The target is a PIN domain-containing protein from an unclassified Thiomonas.

Target sequence: MSEGWVLDSNVVLDWLVFNDASMHEPAARLRAGHARWLICPAMRVELEDVVTRPAFARRGDFGAALRALFDTRAQLLADPTTDARLRCRDVDDQVFVDLALQHRAALLLTRDRALLELAPQAAARGLRIARPDALAPIR

Starting nanobody, numbered sequentially along the chain: QVQLVESGGGLVQVGGSLRLSCVVSGSSFNFFVGGWYRQAPGKRREMVADILYDRDPSYAGSVKGRFTISRDNAKKTSYLQMNNVKPEDTGVYYCRLERFNDYWGQGTQVTVSS

Predicted complex (target, then binder):
């Protein structure tokens, strides 16, 4: 059973919209089945809403690509229960931590300072919170 | 609560420069879209510039090459640098930030005099 990963929405946009180099290694591992990308309905709804906003729509039609990415790369789980195991100071980011802890994910990828500040406390609970470019290439 | 406060507006002569600031409070400054809009009297509010997260800025054709949007994450501030201003740039300028909700500032007046 491959380990579970949670990605915050900006990391997914780096992957899908910007083809950011920091996501090349994480994306390769997900494509190879070495990790499972864990999502929930709240995360899916947020991303589907974001890519259809005028600012994104002016730059491209990302809706179909996002749906394909979810259908081929993601494992959809139920929205997490909020049990306050580890609180994020940005309430909008709480769902990522909750999903990761509730499903015992190994990794939460983010660039958000509010999530990264939780890394020591998350490590005590078996969850690594890191930036995408912190993943070493597979040799 | 997220609050956006614009500043830096005022009177500027044609061909001059002005920098608008939008300071954000009540959030981690982690927005999917940042932008500046303007409204002249009797006209609809129009997009001037926007930026996806911290990259890929885009501009209305009427300001391209003259205006620059940027952000300073440490200060939680969005900027609009207005160079070579024209009379048609006169209006109230609003900053906008988007994540789950859209947030708007109260606006700052820019008046370009000849």
């Amino acid at each position: 059973m491959s380990e579970g990963w949670v990605l915050d929405s900006n990391v997914v946009l780096d992957w899908l919209v910007f083809n950011d180099a920091s996501m090349h290694e994480p994306a390769a591992r997900l494509r190879a089945g070495h990790a499972r990308w864990l999502i929930c309905p709240a995360m899916r709804v947020e991303l589907e809403d974001v890519v259809t906003r005028p600012a994104f729509a002016r730059r491209g039609d990302f809706g179909a690509a996002l749906r394909a990415l979810f259908d081929t790369r993601a494992q959809l789980l139920a929205d997490p229960t909020t049990d306050a195991r580890l609180r994020c100071r940005d309430v909008d980011d709480q769902v990522f931590v909750d999903l990761a802890l509730q499903h015992r994910a190994a990794l939460l990828l983010t660039r958000d300072r509010a999530l990264l500040e939780l890394a020591p406390q998350a490590a005590a609970r078996g969850l690594r919170i890191a930036r995408p470019d912190a993943l070493a290439p597979i040799r | 609560q997220v609050q956006l406060v614009e500043s830096g507006g005022g009177l500027v002569q044609v061909g001059g420069s002005l920098r608008l600031s939008c300071v954000v409070s009540g959030s981690s400054f982690n927005f999917f879209v940042g932008g500046w809009y303007r409204q002249a009297p009797g006209k609809r509010r129009e997009m001037v510039a926007d930026i996806l997260y911290d990259r890929d800025p885009s501009y209305a054709g009427s300001v391209k090459g003259r205006f620059t949007i940027s952000r300073d994450n440490a200060k939680k501030t969005s900027y609009l640098q207005m160079n070579n201003v024209k009379p048609e740039d006169t209006g109230v300028y609003y900053c906008r930030l988007e994540r789950f909700n859209d947030y708007w500032g109260q606006g700052t007046q820019v008046t370009v005099s000849s």

Everything said here about structures and binding comes from computed predictions, not from measurements.

## Variant 1

With S28W, F32L and D50A in place, predicted binding falls sharply. In the starting binder, CDR1 residue S28 hydrogen-bonds to target D90, and nearby F32 rests against target S9, N10, L13, E46 and V50. In CDR2, D50 forms salt bridges with target R58 and R59. The variant cannot be placed reliably on the target, so its contacts are unknown. The starting design remains the parent, the best design so far and the base for further edits.

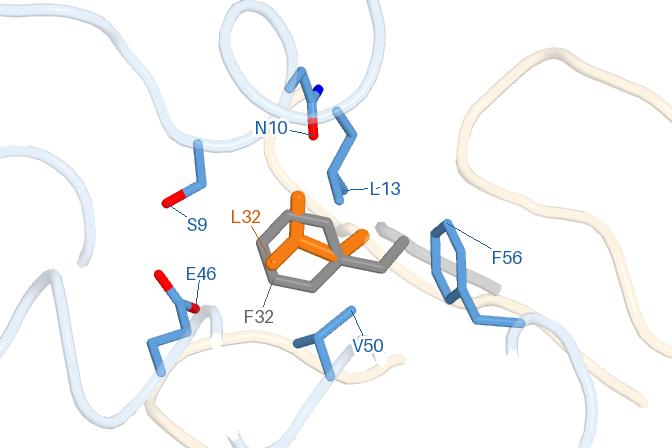
Binder edit F32L, with the old side chain in gray, the new one in orange, and target S9, N10, L13, E46, V50 and F56 in blue. The close-ups each come from a single predicted structure, whose polar contacts are dashed; a bond that most other predictions lack is treated as absent in the text.

## Variant 2

What F32Y and Y53L produce is tighter predicted binding. Binder Y32 keeps the old ring's contacts, reaches target F56 and gains a hydrogen bond to target E46. In CDR2, Y53 lies against only target N10, whereas L53 also meets the hydrophobic target residues L13 and F18. Either edit could account for the gain, and both pass into the new parent.

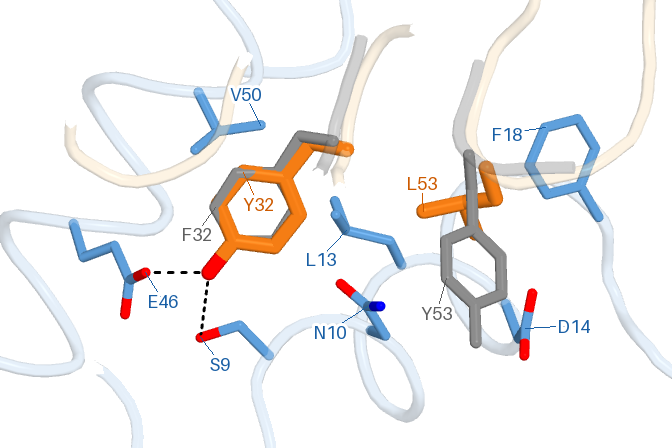
Binder edits F32Y and Y53L with target S9, N10, L13, F18, E46 and V50.

## Variant 3

S27I and D50E seem to hurt predicted binding badly. CDR1 position 27 makes no lasting contact with the target before or after. Binder D50 pairs with both target R58 and R59, while E50 pairs with R58 alone. Since the charge is unchanged, side-chain length may matter here, though an indirect effect of S27I cannot be excluded. Both edits are dropped.

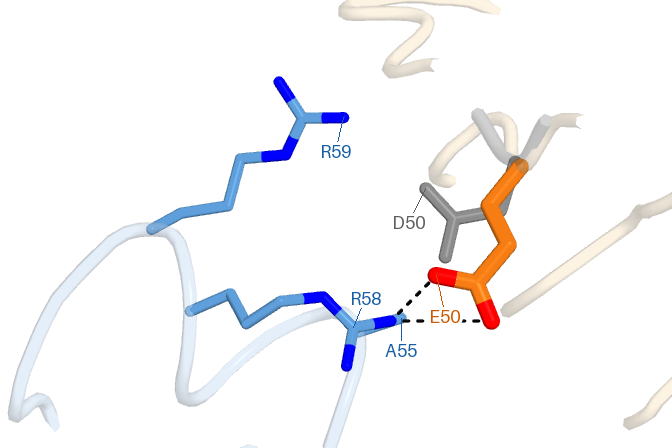
Binder edit D50E beside target A55, R58 and R59.

## Variant 4

The variant carrying S28N, D50L and L52M is predicted to associate far less readily than the parent, which stays. Binder S28 hydrogen-bonds to target D90 and D112, but N28 only grazes D90. Binder L50 trades the salt bridges to target R58 and R59 for contact with target A55, while binder M52 keeps the same neighbors as the leucine it replaces. The lost polar contacts are the likeliest cause.

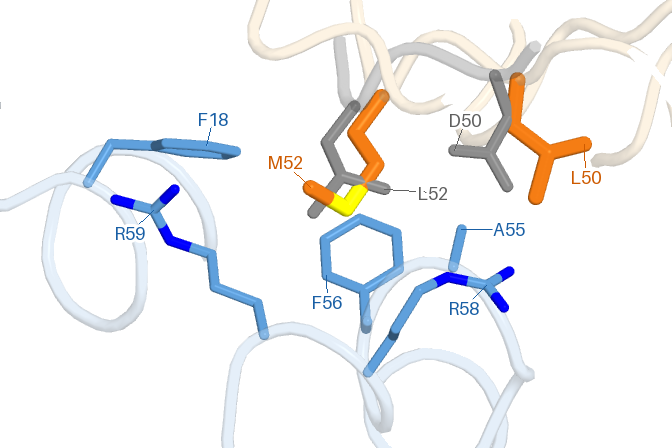
Binder edits L52M and D50L with target F18, A55, F56, R58 and R59.

## Variant 5

For R55L, the prediction is much worse binding. In the parent's CDR2, R55 forms salt bridges with target D14 and D20 and lies against target F18. Leucine offers a hydrophobic surface but no charge, and the variant has no dependable binding position. This single edit suggests that the two acids need a positive partner, and the parent keeps its arginine.

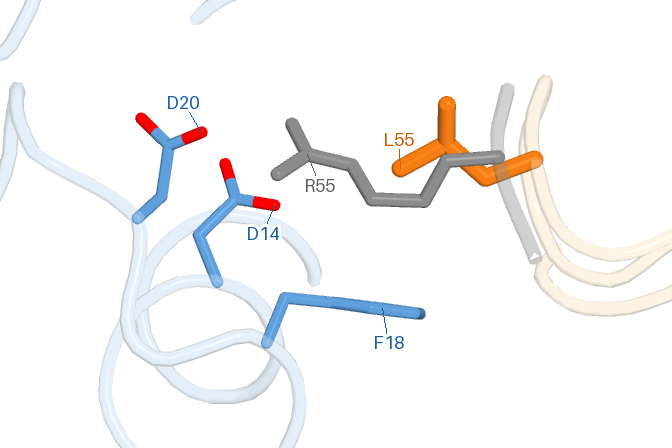
Binder edit R55L near target D14, F18 and D20.

## Variant 6

Introduced into the binder, R55G gives a predicted affinity that is severely compromised. Glycine loses the arginine's hold on target D14, D20 and F18. Binder D54 now touches target F18, but binder D56 leaves that ring and binder L53 leaves target L13. With leucine and glycine both faring poorly, the salt bridges look important. The parent is unchanged.

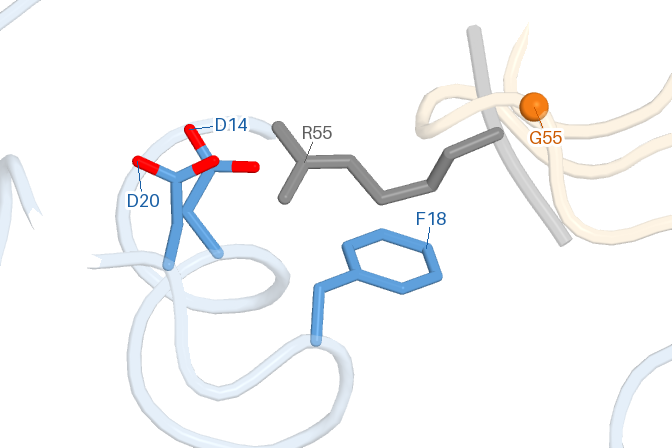
Binder edit R55G near target D14, F18 and D20.

## Variant 7

With F100R in place, predicted binding rises. In CDR3, F100 sets an uncharged ring against two target acids, E46 and D92. Arginine preserves that packing, forms salt bridges with both and hydrogen-bonds to the backbone of target D92. The gain probably comes from matching an acidic patch with a long, positive side chain. This variant becomes the parent.

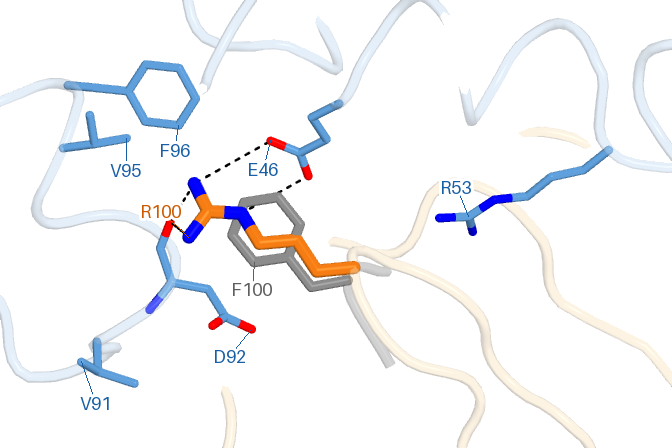
Binder edit F100R with target E46, R53, V91, D92, V95 and F96.

## Variant 8

Together, N30P, L53I and R55G produce much weaker modelled binding. In CDR1, P30 gives up a hydrogen bond to target N10 and contact with target D112. Binder I53 keeps target F18 but loses N10, L13 and D14, binder G55 forms no salt bridges, and the whole nanobody shifts. R55G is already very costly alone, so little can be inferred about the other two edits. None is kept.

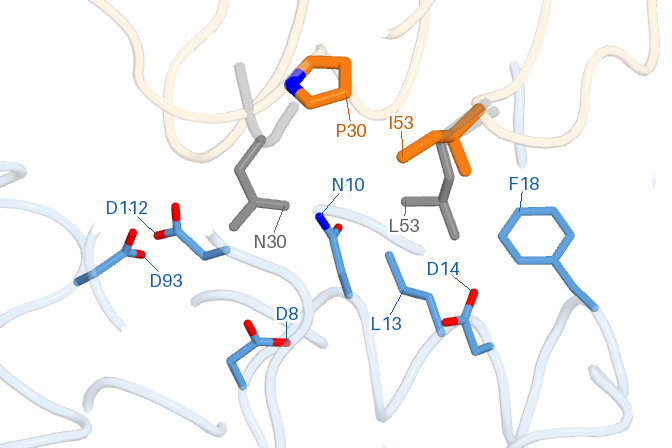
Binder edits L53I and N30P with target N10, L13, D14, F18 and D112.

## Variant 9

Y32G, D50E and L52Y appear to do great harm to predicted binding, and are discarded. No trustworthy arrangement of the complex emerges, so any explanation rests on the parent. Glycine removes the binder ring that spans target S9, N10, L13, E46, V50 and F56. The other edits lengthen the acid facing target R58 and R59 and enlarge the side chain against target F18 and F56. Each could contribute.

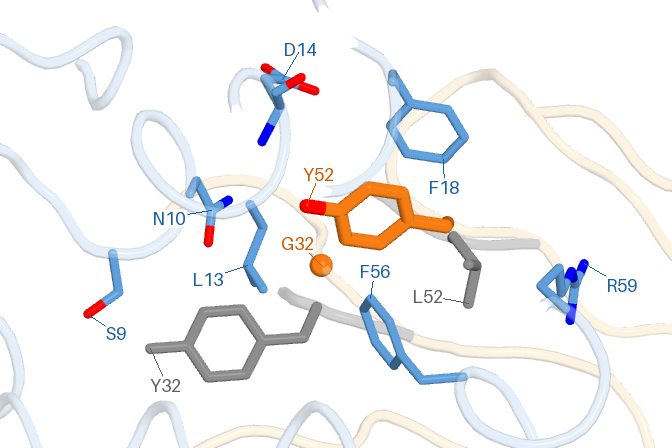
Binder edits Y32G and L52Y, overlaid on the parent's pose, with target S9, N10, L13, F18, F56 and R59.

## Variant 10

The N30F variant is expected to associate about as readily as the parent. Binder N30 hydrogen-bonds to target N10 and touches target D112, whereas F30 simply leans on N10. Binder S28 also loses its hydrogen bond to target D112. Either these bonds contribute little or the ring makes up for them. The parent keeps N30.

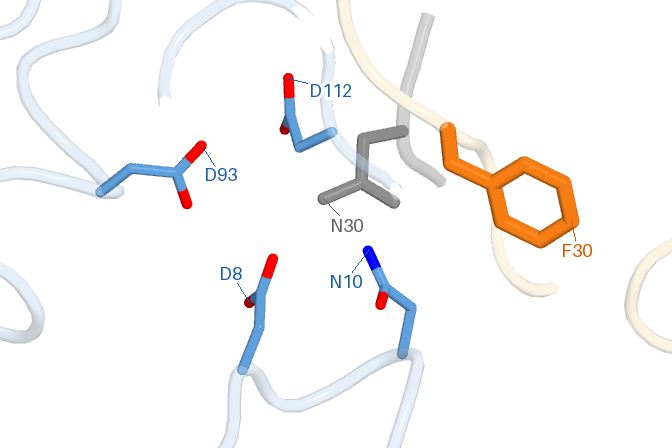
Binder edit N30F with target D8, N10, D93 and D112.

## Variant 11

For Y32R, the computed outcome is far worse binding. Arginine forms a salt bridge with target E46, hydrogen-bonds to target N10 and still touches target L13, V50 and F56, but it loses the tyrosine's contact with target S9. This partly hydrophobic site seems to prefer a broad, rigid ring to a flexible charged chain, even one that finds a salt bridge. Tyrosine stays.

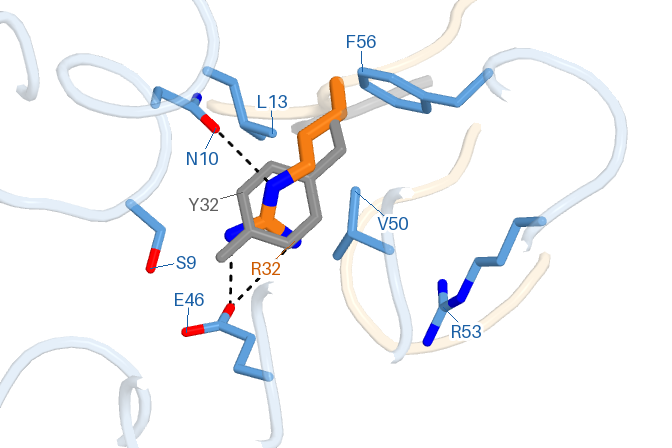
Binder edit Y32R among target S9, N10, L13, E46, V50 and F56.

## Variant 12

Introduced into the binder, S28T leaves predicted affinity roughly conserved. Threonine retains the hydrogen bond to target D90 but loses serine's bond to target D112 and its contact with target A114. Those two contacts therefore seem dispensable, and either small hydroxyl side chain serves. The edit is not carried forward.

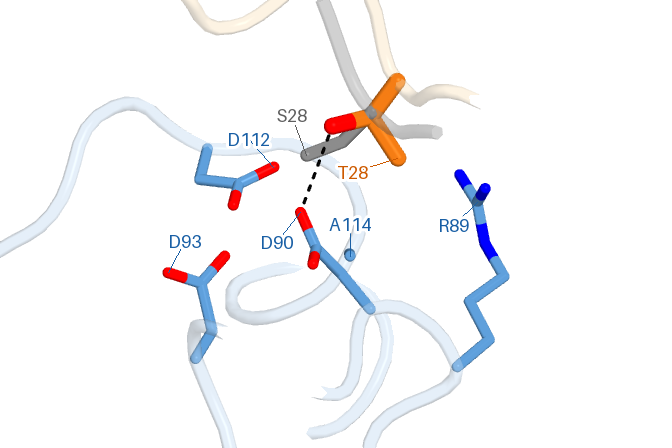
Binder edit S28T with target R89, D90, D93, D112 and A114.

## Variant 13

With L52F in place, predicted binding falls. Binder L52 fits against target F18, A55, F56 and R59. Phenylalanine keeps the last two, loses the first two and reaches target F62, with the nanobody now sitting differently on the target. The ring may be too bulky for the original fit. The parent retains leucine.

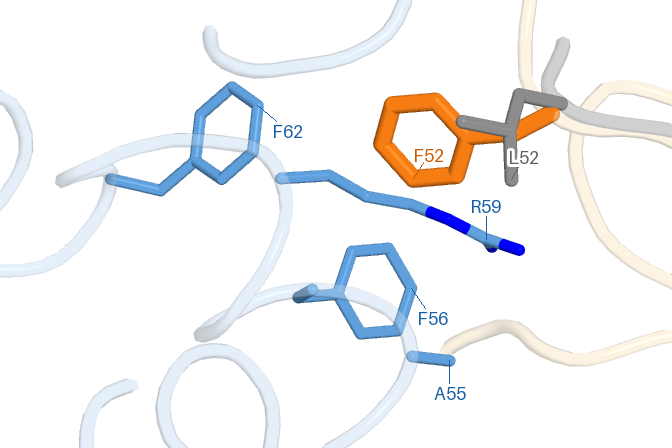
Binder edit L52F, with the parent overlaid on the variant's pose, beside target A55, F56, R59 and F62.

## Variant 14

What Y32H, L52Y and D56G produce is far weaker predicted binding. Binder H32 still hydrogen-bonds to target E46 but no longer reaches target S9 or F56, and binder Y52 loses target A55 and R59. In CDR2, G56 keeps a backbone hydrogen bond to target R59 but cannot supply the aspartate's salt bridge. Binder D50 loses its bridge to that arginine too. The damage may be shared among the edits, and all are dropped.

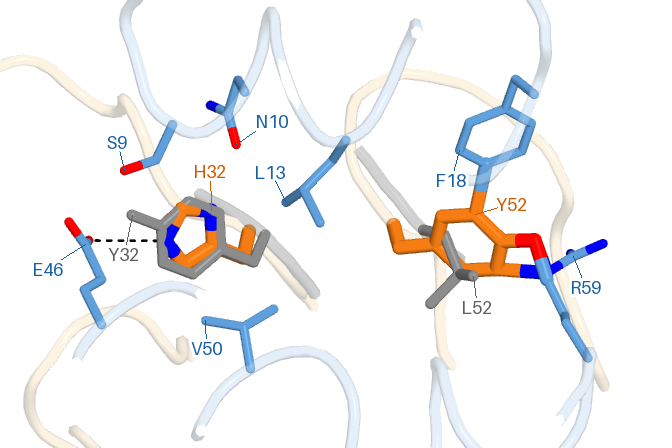
Binder edits Y32H and L52Y with target S9, N10, L13, F18, E46, V50 and R59.

## Variant 15

L53Y and R99W seem to hurt modelled binding greatly, and neither is kept. In CDR3, R99 has a salt bridge with target D93 and a backbone hydrogen bond to target R53. Tryptophan instead settles against target S9, L13 and V50, and the nanobody shifts. Binder Y53 keeps most of leucine's contacts, losing target D14. Tryptophan may be crowding the site of binder Y32, although its effect is not isolated.

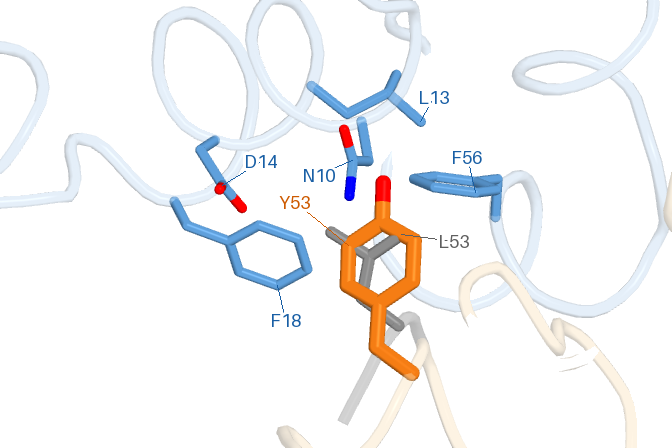
Binder edit L53Y with target N10, L13, D14, F18 and F56.

## Variant 16

The variant with Y32D, D50K and D56F is predicted to associate far less readily than the parent, which stands. Its position on the target is too uncertain to read contacts from. In the parent's geometry, it would put an acid beside target E46, put a lysine beside target R58 and R59, and remove the other acid paired with R59. Mismatched charge is a plausible cause.

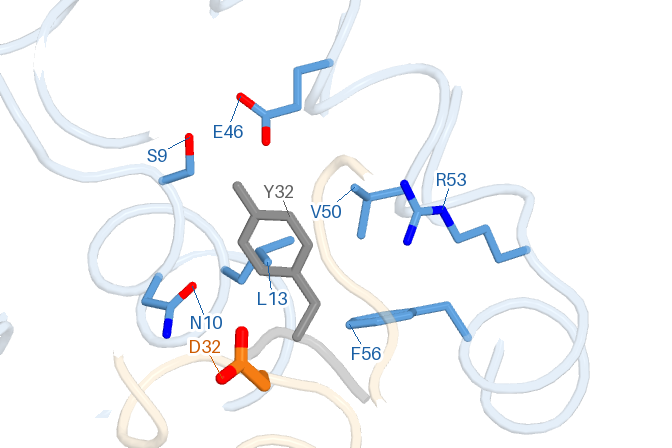
Binder edit Y32D, overlaid on the parent's pose, with target S9, N10, L13, E46, V50 and F56.

## Variant 17

For G34A, D54N and D102S, the prediction is better binding, and all three are kept. None of these positions, in CDR1, CDR2 and CDR3 respectively, holds a stable contact in the parent, and afterward only S102 brushes target R53. Elsewhere, binder framework residue M47 gains contact with target R58, binder L53 exchanges target N10 and D14 for V17 and F56, and binder L52 leaves target F18. Indirect repacking may help, but the edited residues' own contacts do not explain the gain.

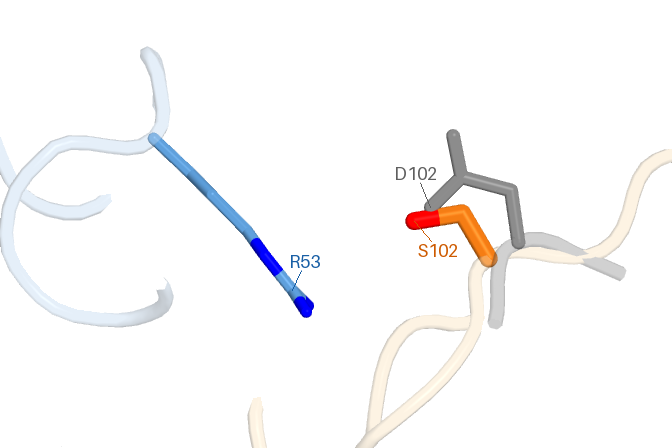
Binder edit D102S beside target R53.

## The resulting design

The best design is variant 17, which carries F32Y, G34A, Y53L, D54N, F100R and D102S. It is predicted to bind far better than the starting nanobody, and its interface is modelled with confidence.

Final sequence: QVQLVESGGGLVQVGGSLRLSCVVSGSSFNFYVAGWYRQAPGKRREMVADILLNRDPSYAGSVKGRFTISRDNAKKTSYLQMNNVKPEDTGVYYCRLERRNSYWGQGTQVTVSS

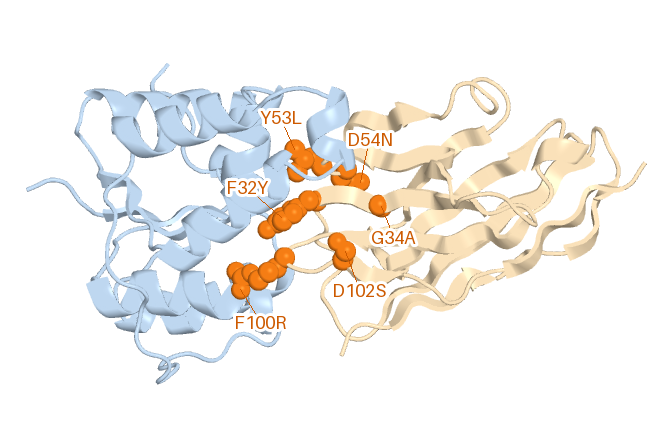
The whole final complex, with the target in pale blue, the binder in pale orange and the side chains that differ from the start as orange spheres.

## What the target wants

The predictions favor closely fitted hydrophobic side chains surrounded by complementary charges. At binder position 32 they favor tyrosine, which covers target L13, V50 and F56 while hydrogen-bonding to target E46. Leucines suit binder positions 52 and 53, together covering target L13, V17, F18, A55 and F56. The gain from F32Y and Y53L belongs to the pair, just as that from G34A, D54N and D102S belongs to the trio.

The best-supported charges are binder R55, facing target D14 and D20, and binder R100, facing target E46 and D92. The predictions also favor keeping binder R99 near target D8 and D93, and binder D50 and D56 by the target's R58 and R59 patch, though that evidence comes from combined edits. Binder positions 28 and 30 are more forgiving, accepting threonine and phenylalanine respectively.

The predictions argue against removing or reversing these charges, replacing the ring at binder position 32 with a small or charged side chain, and putting an aromatic ring at binder position 52.